# Nanobody variants against a CoA-binding domain-containing protein

The target is a CoA-binding domain-containing protein from Bacteroidota.

Target sequence: MKKKTLVLGASLKPNRYSNIAINRLVSNNQPTVAIGLREGTVNGVTIEKEQVDFKDIDTVTLYLGAKHQPEYYEYIVSLNPKRVIFNPGTENPEFYKILKANNIEVDLACTLVMLATNQY

Starting nanobody, numbered sequentially along the chain: EVQLVESGGRLVRTGGSLRLSCAASGRLFEHAIIGWFRQAPGKEREVVAAIFLDDGDAWHADFVKGRFTISRDNAKNTVYLQMNSLKPEDTAVYYCAAINFDTVTNPLNLYWGQGTQVTVSS

Here is the predicted structure of the unmutated complex.
Amino acid sequence: MKKKTLVLGASLKPNRYSNIAINRLVSNNQPTVAIGLREGTVNGVTIEKEQVDFKDIDTVTLYLGAKHQPEYYEYIVSLNPKRVIFNPGTENPEFYKILKANNIEVDLACTLVMLATNQY
Amino acid sequence: EVQLVESGGRLVRTGGSLRLSCAASGRLFEHAIIGWFRQAPGKEREVVAAIFLDDGDAWHADFVKGRFTISRDNAKNTVYLQMNSLKPEDTAVYYCAAINFDTVTNPLNLYWGQGTQVTVSS
């Protein structure tokens, strides 16, 4: 099943987990879009700097620490994804409450482990 | 090639404790992830915990939070799962797995150990 995914906190640096995640999502045949601080392309995926109104997002995977998440609360809710994945180091109980109030699943998980084990 | 050998699985009583070991050999890349998984009879394999080798950051599934702790010993190239407050529903074969990928070529290299049986009696 294809799950169109927004990687939020994307990086152009190959040694960053968000960069690795884009590559793994693409090789797993998941439609992938990305937002980060620097424009560029990772494995055919353009990293946008702005809060683009992407359509039909199933999953948002966070590679942003909790202190950087508040500016995205309304944006992520507006995308109406089925789930938001909080990768290790991104935990934010305040955001869990907002997401649950809008019927968006909170998933405390590791995106790379889920992809590697066919649990995505 | 990466090889993983689990040890430490045995019979323990409810409320007991157990530490599993996963000895890794072979070439692990800087950003490898090592995880513990379990499979109970008739159930699908599920992730229990994972550790990122580059910074030692750890993740634990909600069903084991506060009871299980993943850790590593870089000197011995060994990953541990400390299991406390064990319950009968923790009975399973526990597998160590390595997700070893090269950030340059980015191929998927998933390696599994043979598994170690943990049985928790009432």
């Amino acid at each position: 099943m294809k799950k169109k995914t927004l990687v939020l906190g994307a990086s152009l640096k190959p040694n960053r987990y968000s960069n690795i995640a884009i590559n793994r999502l693409v090789s797993n045949n998941q439609p992938t879009v990305a937002i980060g601080l620097r424009e560029g392309t990772v494995n055919g995926v353009t990293i946008e700097k702005e809060q683009v109104d992407f359509k039909d997002i199933d999953t948002v995977t966070l590679y942003l620490g909790a202190k950087h998440q508040p500016e995205y609360y309304e944006y992520i809710v507006s995308l109406n994804p089925k789930r938001v994945i909080f990768n290790p180091g991104t935990e934010n109980p305040e955001f869990y409450k907002i997401l649950k109030a809008n019927n968006i699943e909170v998933d405390l998980a590791c995106t790379l482990v889920m992809l590697a084990t066919n649990q995505y | 090639e990466v090889q993983l050998v689990e040890s430490g699985g045995r019979l323990v009583r409810t409320g007991g404790s157990l530490r599993l070991s996963c000895a890794a050999s072979g070439r692990l890349f800087e950003h490898a992830i090592i995880g513990w998984f379990r499979q109970a009879p008739g159930k699908e394999r599920e992730v229990v915990a994972a550790i990122f080798l580059d910074d030692g950051d750890a993740w634990h599934a909600d069903f084991v939070k506060g009871r299980f702790t993943i850790s590593r010993d870089n000197a011995k190239n060994t990953v541990y799962l400390q299991m406390n407050s064990l319950k009968p529903e923790d009975t399973a074969v526990y597998y160590c797995a390595a997700i070893n990928f090269d950030t340059v070529t980015n191929p998927l290299n998933l390696y599994w150990g043979q598994g170690t049986q943990v049985t928790v009696s009432s």

All structures and binding effects described here are computed predictions, not measurements.

1. The first candidate substitutes D to R at position 57 in the binder's CDR2, where the aspartate only grazes target P88 and G89. The calculation strongly favors it, and it becomes the incumbent on which the next candidate is built. R57 hydrogen-bonds to the backbone of target P88, probably because the longer arginine can reach a carbonyl and donate to it, which aspartate cannot.

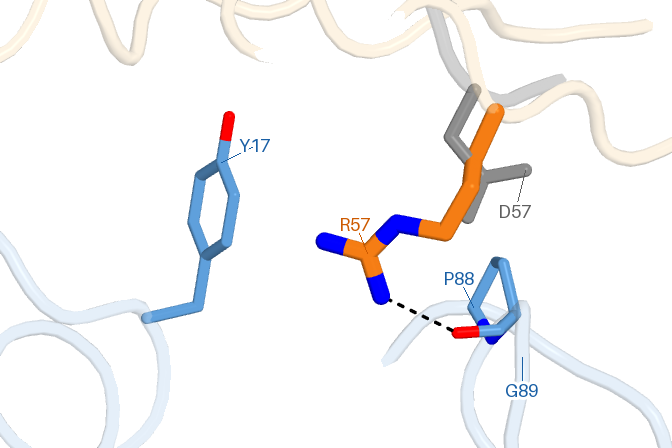
D to R at position 57, with the old side chain in gray, the new one in orange, and target Y17, P88 and G89 in blue. These views use one predicted model apiece and draw its polar contacts as dashes; a bond that most other predictions lack is treated as absent in the text.

2. This candidate pairs F to I at position 52 in CDR2 with F to Y at position 101 in CDR3. Binder F52 rests against target Y17, P88 and C110, and F101 against target I20, R24 and L112. The pair is strongly disfavored and is dropped. I52 loses target C110, while Y101 keeps target I20 but trades R24 and L112 for a hydrogen bond to N23. Lost packing plausibly outweighs the new bond, though neither substitution can be blamed alone.

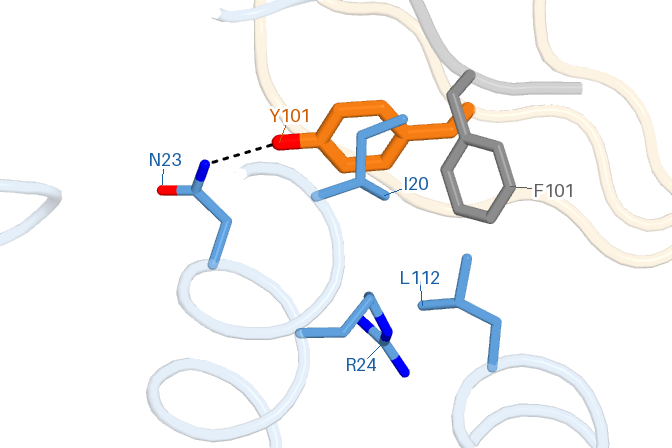
F to Y at position 101, with target I20, N23, R24 and L112.

3. Next come F to Y at position 52 and L to Q at position 108. Binder F52 touches target Y17, P88 and C110, and binder L108, in CDR3, lies against target R24 and A116. Favored by the calculation, both substitutions pass into the incumbent. Y52 keeps target Y17 and P88 but not C110, and Q108 retains the leucine's contacts while adding a hydrogen bond to target R24. Elsewhere, binder R57 settles against target P88, while binder R45, V47 and N106 lose contacts with target Q119, V113 and N23, respectively. An amide may suit the target arginine better than leucine does, but this candidate does not separate the two substitutions.

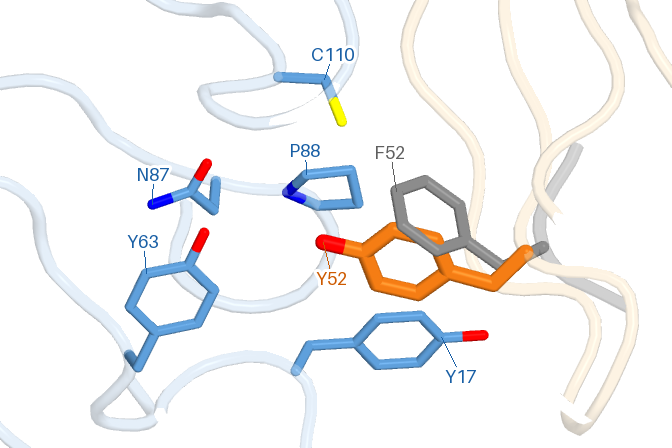
F to Y at position 52, with target Y17, Y63, N87, P88 and C110.

4. The substitutions here are I to F at position 33 in CDR1 and I to W at position 99 in CDR3. Binder I33 contacts target Y17 and L112, and I99 contacts target V113 and A116. The calculation strongly disfavors the candidate, so the incumbent stands. No reliable bound arrangement emerges, leaving no new contacts to read. One or both rings may be too bulky to fit against the target helix that carries L112, V113 and A116.

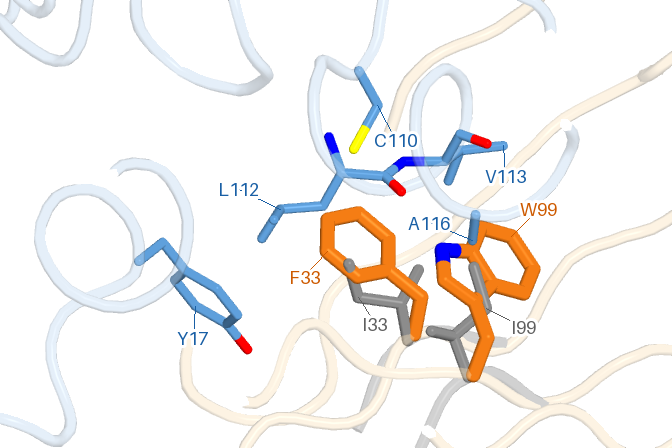
I to F at position 33 and I to W at position 99, laid onto the incumbent's pose, with target Y17, C110, L112, V113 and A116.

5. This candidate combines R to A at position 57 with Q to K at position 108. Binder R57 touches target P88 and bonds to its backbone, while Q108 touches target R24 and A116 and bonds to R24. The combination is disfavored and set aside. A57 still meets target P88 but without the hydrogen bond, K108 has no stable contact, and binder H31 loses its bond to the backbone of target N15. The missing bonds may contribute, as may repulsion between the lysine and target R24.

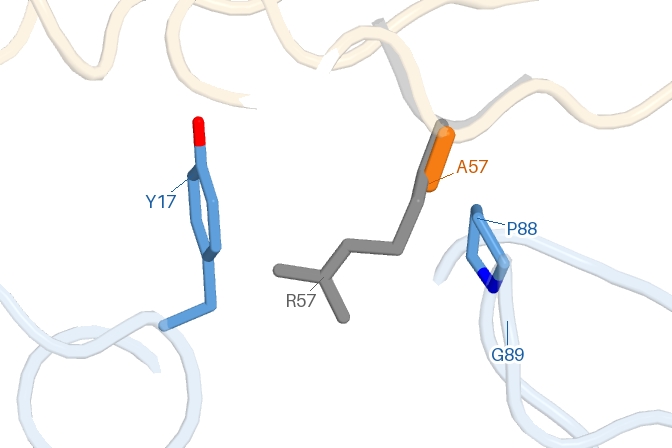
R to A at position 57, with target Y17, P88 and G89.

6. The substitution D to Y at position 54, in CDR2, replaces an aspartate that lies against target Y17 and hydrogen-bonds to it. The calculation is essentially indifferent, and D54 stays. Binder Y54 also touches target Y17 and bonds to it through its own backbone, so the ring appears to add little.

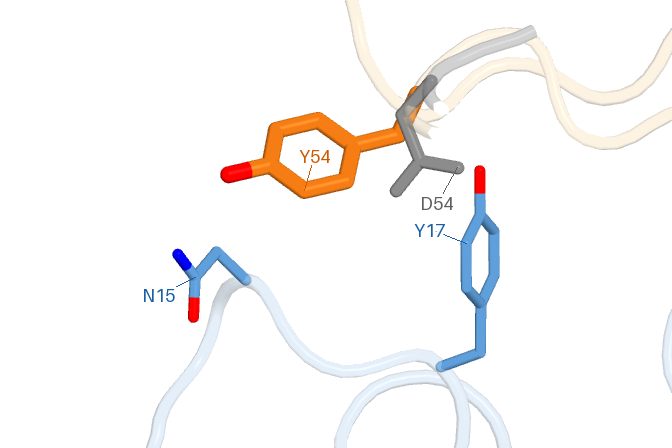
D to Y at position 54, with target N15 and Y17.

7. With D to V at position 54, the same aspartate beside target Y17 gives way to a small branched side chain. The result is neutral, leaving the incumbent in place. V54 keeps the packing on target Y17 without a hydrogen bond, which suggests that the bond brings little net benefit.

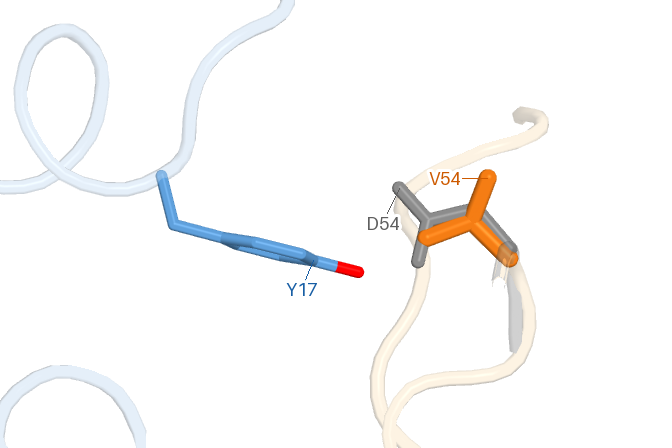
D to V at position 54, with target Y17.

8. This candidate makes the substitution Y to D at position 52, where the binder's ring contacts target Y17 and P88. It is strongly disfavored by the calculation, and Y52 is retained. The binder cannot be placed on the target with confidence. A short, charged side chain probably cannot replace the broad surface that a ring offers to tyrosine and proline.

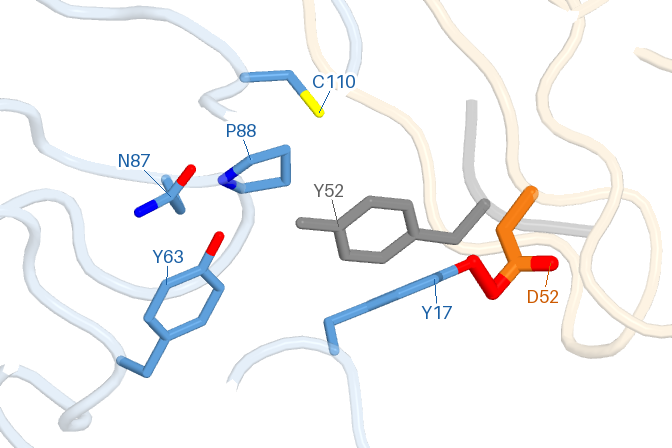
Y to D at position 52, with target Y17, Y63, N87, P88 and C110.

9. Here D to L at position 54 accompanies L to Y at position 110 in CDR3. Binder D54 touches and bonds to target Y17, while L110 only brushes target A116 and T117. The calculation disfavors the pair, and neither is kept. L54 rests on target Y17 without a bond, Y110 meets target A116, and binder H31 loses its bond to the target N15 backbone. Since position 54 tolerates tyrosine and valine, the ring at 110 is the likelier cause, although it is not tested alone.

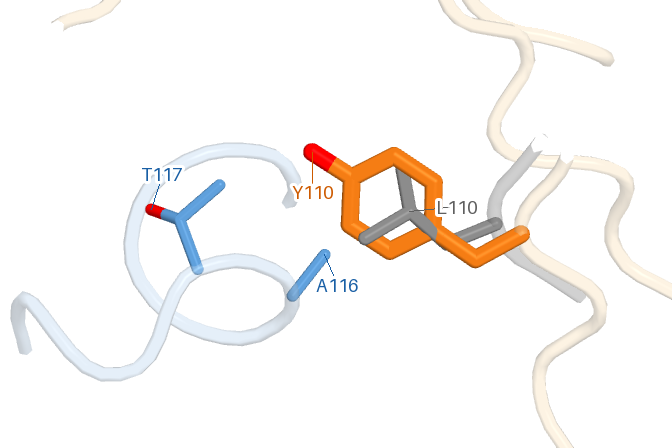
L to Y at position 110, with target A116 and T117.

10. The next substitution is P to S at position 107, a CDR3 residue in marginal contact with target R24. This candidate is favored and takes over as the incumbent. S107 is just as marginal, so its own contacts do not explain the gain. However, binder T103 now reaches target P14 and the backbone of binder N106 hydrogen-bonds to target R24, while binder I33 loses target Y17. Removing proline's backbone constraint may let the loop settle more comfortably on the target.

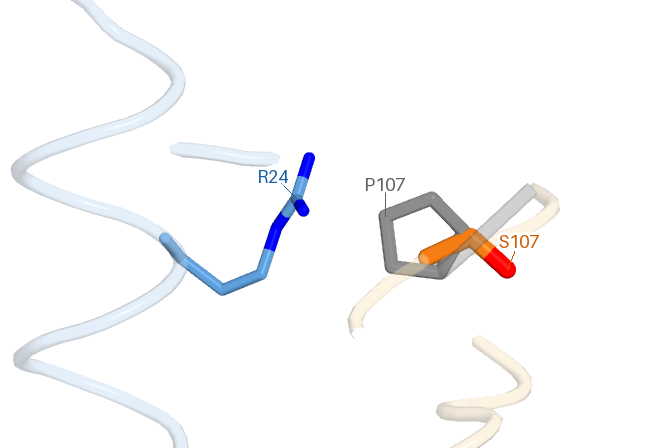
P to S at position 107, with target R24.

11. The substitution F to W at position 101 enlarges a binder ring that sits against target I20, R24 and L112. It is disfavored by the calculation, so F101 remains. W101 keeps target I20 and R24 but loses L112, as tyrosine does in candidate 2. Phenylalanine seems best shaped to span the two target helices here.

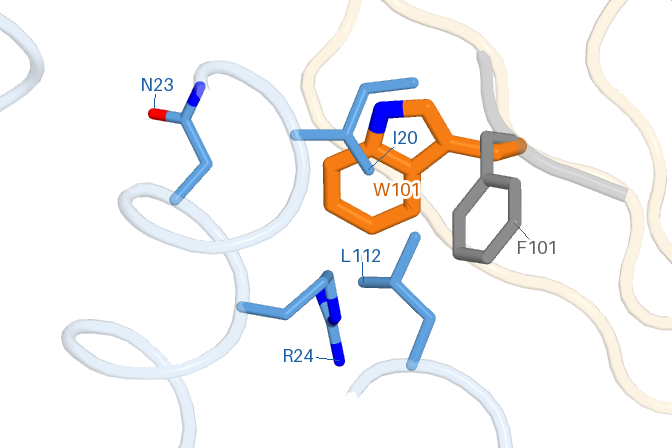
F to W at position 101, with target I20, N23, R24 and L112.

12. This candidate joins H to I at position 31, in CDR1, with L to I at position 110. Binder H31 contacts target N15, Y17 and I20, bonding to the N15 backbone and, through its own backbone, to Y17. Binder L110 skims target A116 and T117. The calculation shows no clear preference, and the incumbent holds. I31 preserves the packing without the bonds, I110 meets target A116, and binder I33 gains target V113. Either the histidine's bonds matter little or the added packing offsets them, so losing the N15 bond need not explain candidates 5 and 9.

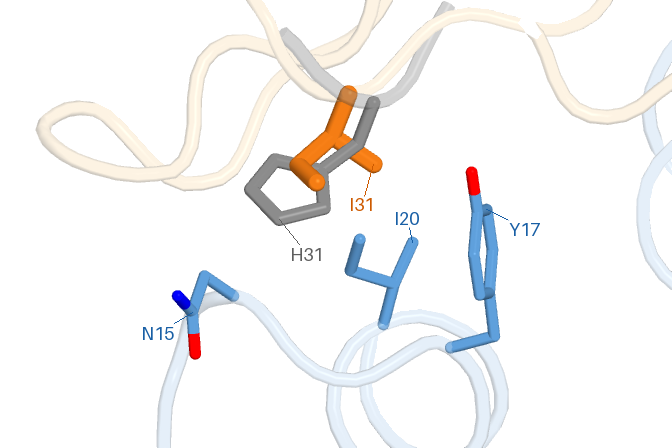
H to I at position 31, with target N15, Y17 and I20.

13. The substitution Y to D at position 52 returns, now in the incumbent carrying S107, where the ring still contacts target Y17 and P88. The calculation strongly disfavors it, and it is discarded. D52 touches and hydrogen-bonds to target Y17 but leaves P88. Binder H31 loses target I20, binder I33 shifts from target L112 to V113, and binder D54 loses its bond to target Y17. A polar contact apparently cannot replace the ring, which may also help seat its neighbors.

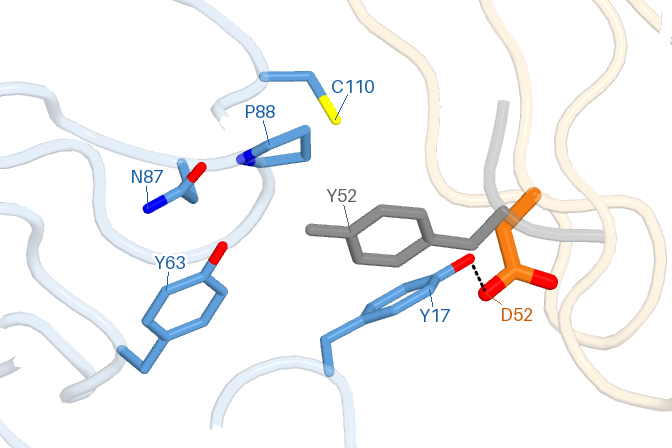
Y to D at position 52, with target Y17, Y63, N87, P88 and C110.

14. With Y to F at position 52, the ring against target Y17 and P88 sheds its hydroxyl. The candidate comes out about level, and Y52 stays. F52 keeps both contacts and adds target C110, while binder I33 gains target V113 and binder W59 gains target P88. The ring thus seems to matter more than the hydroxyl, which points to Q108 as the likelier source of the gain in candidate 3.

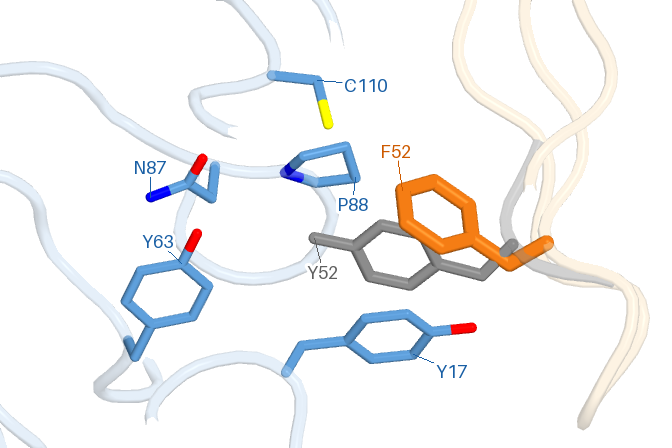
Y to F at position 52, with target Y17, Y63, N87, P88 and C110.

15. This candidate substitutes W to Y at position 59 in CDR2. The tryptophan lies against target L108 and A109 and hydrogen-bonds to the backbone of target L108. Neither favored nor disfavored, the substitution is not adopted. Y59 lacks that bond and contacts target P88, A109 and C110, so the shifted packing may compensate for what is lost.

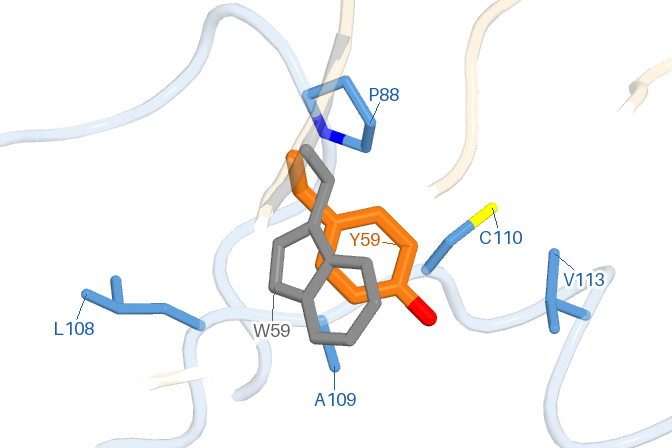
W to Y at position 59, with target P88, L108, A109, C110 and V113.

16. The substitution I to L at position 99 moves the branch point of a side chain that touches target V113 and A116. The calculation finds little difference, and I99 is kept. L99 adds target L112 and binder I33 regains target Y17, but binder Q108 loses target A116. This site appears to accept either aliphatic shape at this size.

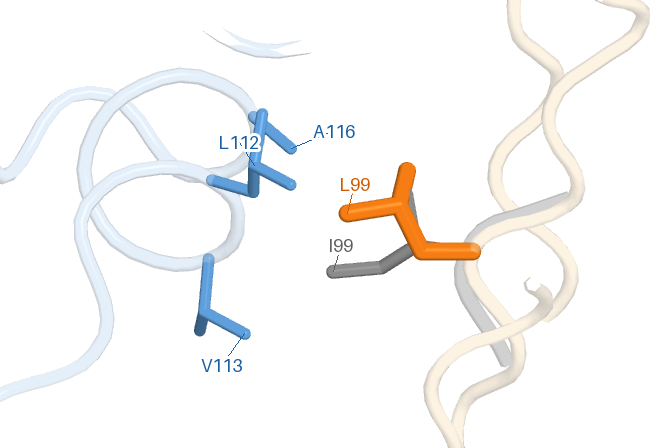
I to L at position 99, with target L112, V113 and A116.

The best design overall is candidate 10, which is strongly favored over the start and has a confidently predicted interface. It carries F to Y at position 52, D to R at position 57, P to S at position 107 and L to Q at position 108.

Final sequence: EVQLVESGGRLVRTGGSLRLSCAASGRLFEHAIIGWFRQAPGKEREVVAAIYLDDGRAWHADFVKGRFTISRDNAKNTVYLQMNSLKPEDTAVYYCAAINFDTVTNSQNLYWGQGTQVTVSS

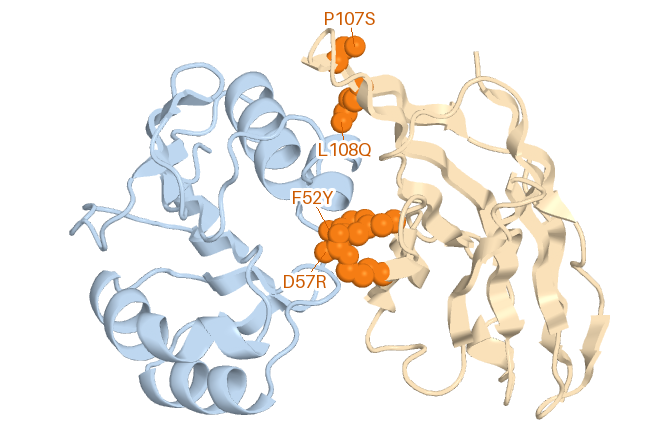
The final complex, with the target in pale blue, the binder in pale orange, and side chains that differ from the start as orange spheres.

Against this target, the predictions favor an aromatic ring, F or Y, at binder position 52 to cover target Y17 and P88, and phenylalanine at 101 to span target I20, R24 and L112. They strongly prefer arginine to aspartate at 57 beside target P88, although the final model shows packing there without the hydrogen bond. In CDR3 they favor serine over proline at 107 and, less directly, glutamine at 108 as a partner for target R24. Binder positions 33 and 99 meet the target's L112 to A116 helix with mid-sized aliphatic side chains. There is latitude at binder positions 54 (D, V or Y), 59 (W or Y) and 99 (I or L), and isoleucines are tolerated together at 31 and 110.

The predictions argue most clearly against aspartate at binder position 52, and also against tryptophan at 101. On evidence from pairs only, they weigh heavily against I52 with Y101 and F33 with W99, and less heavily against A57 with K108 and L54 with Y110.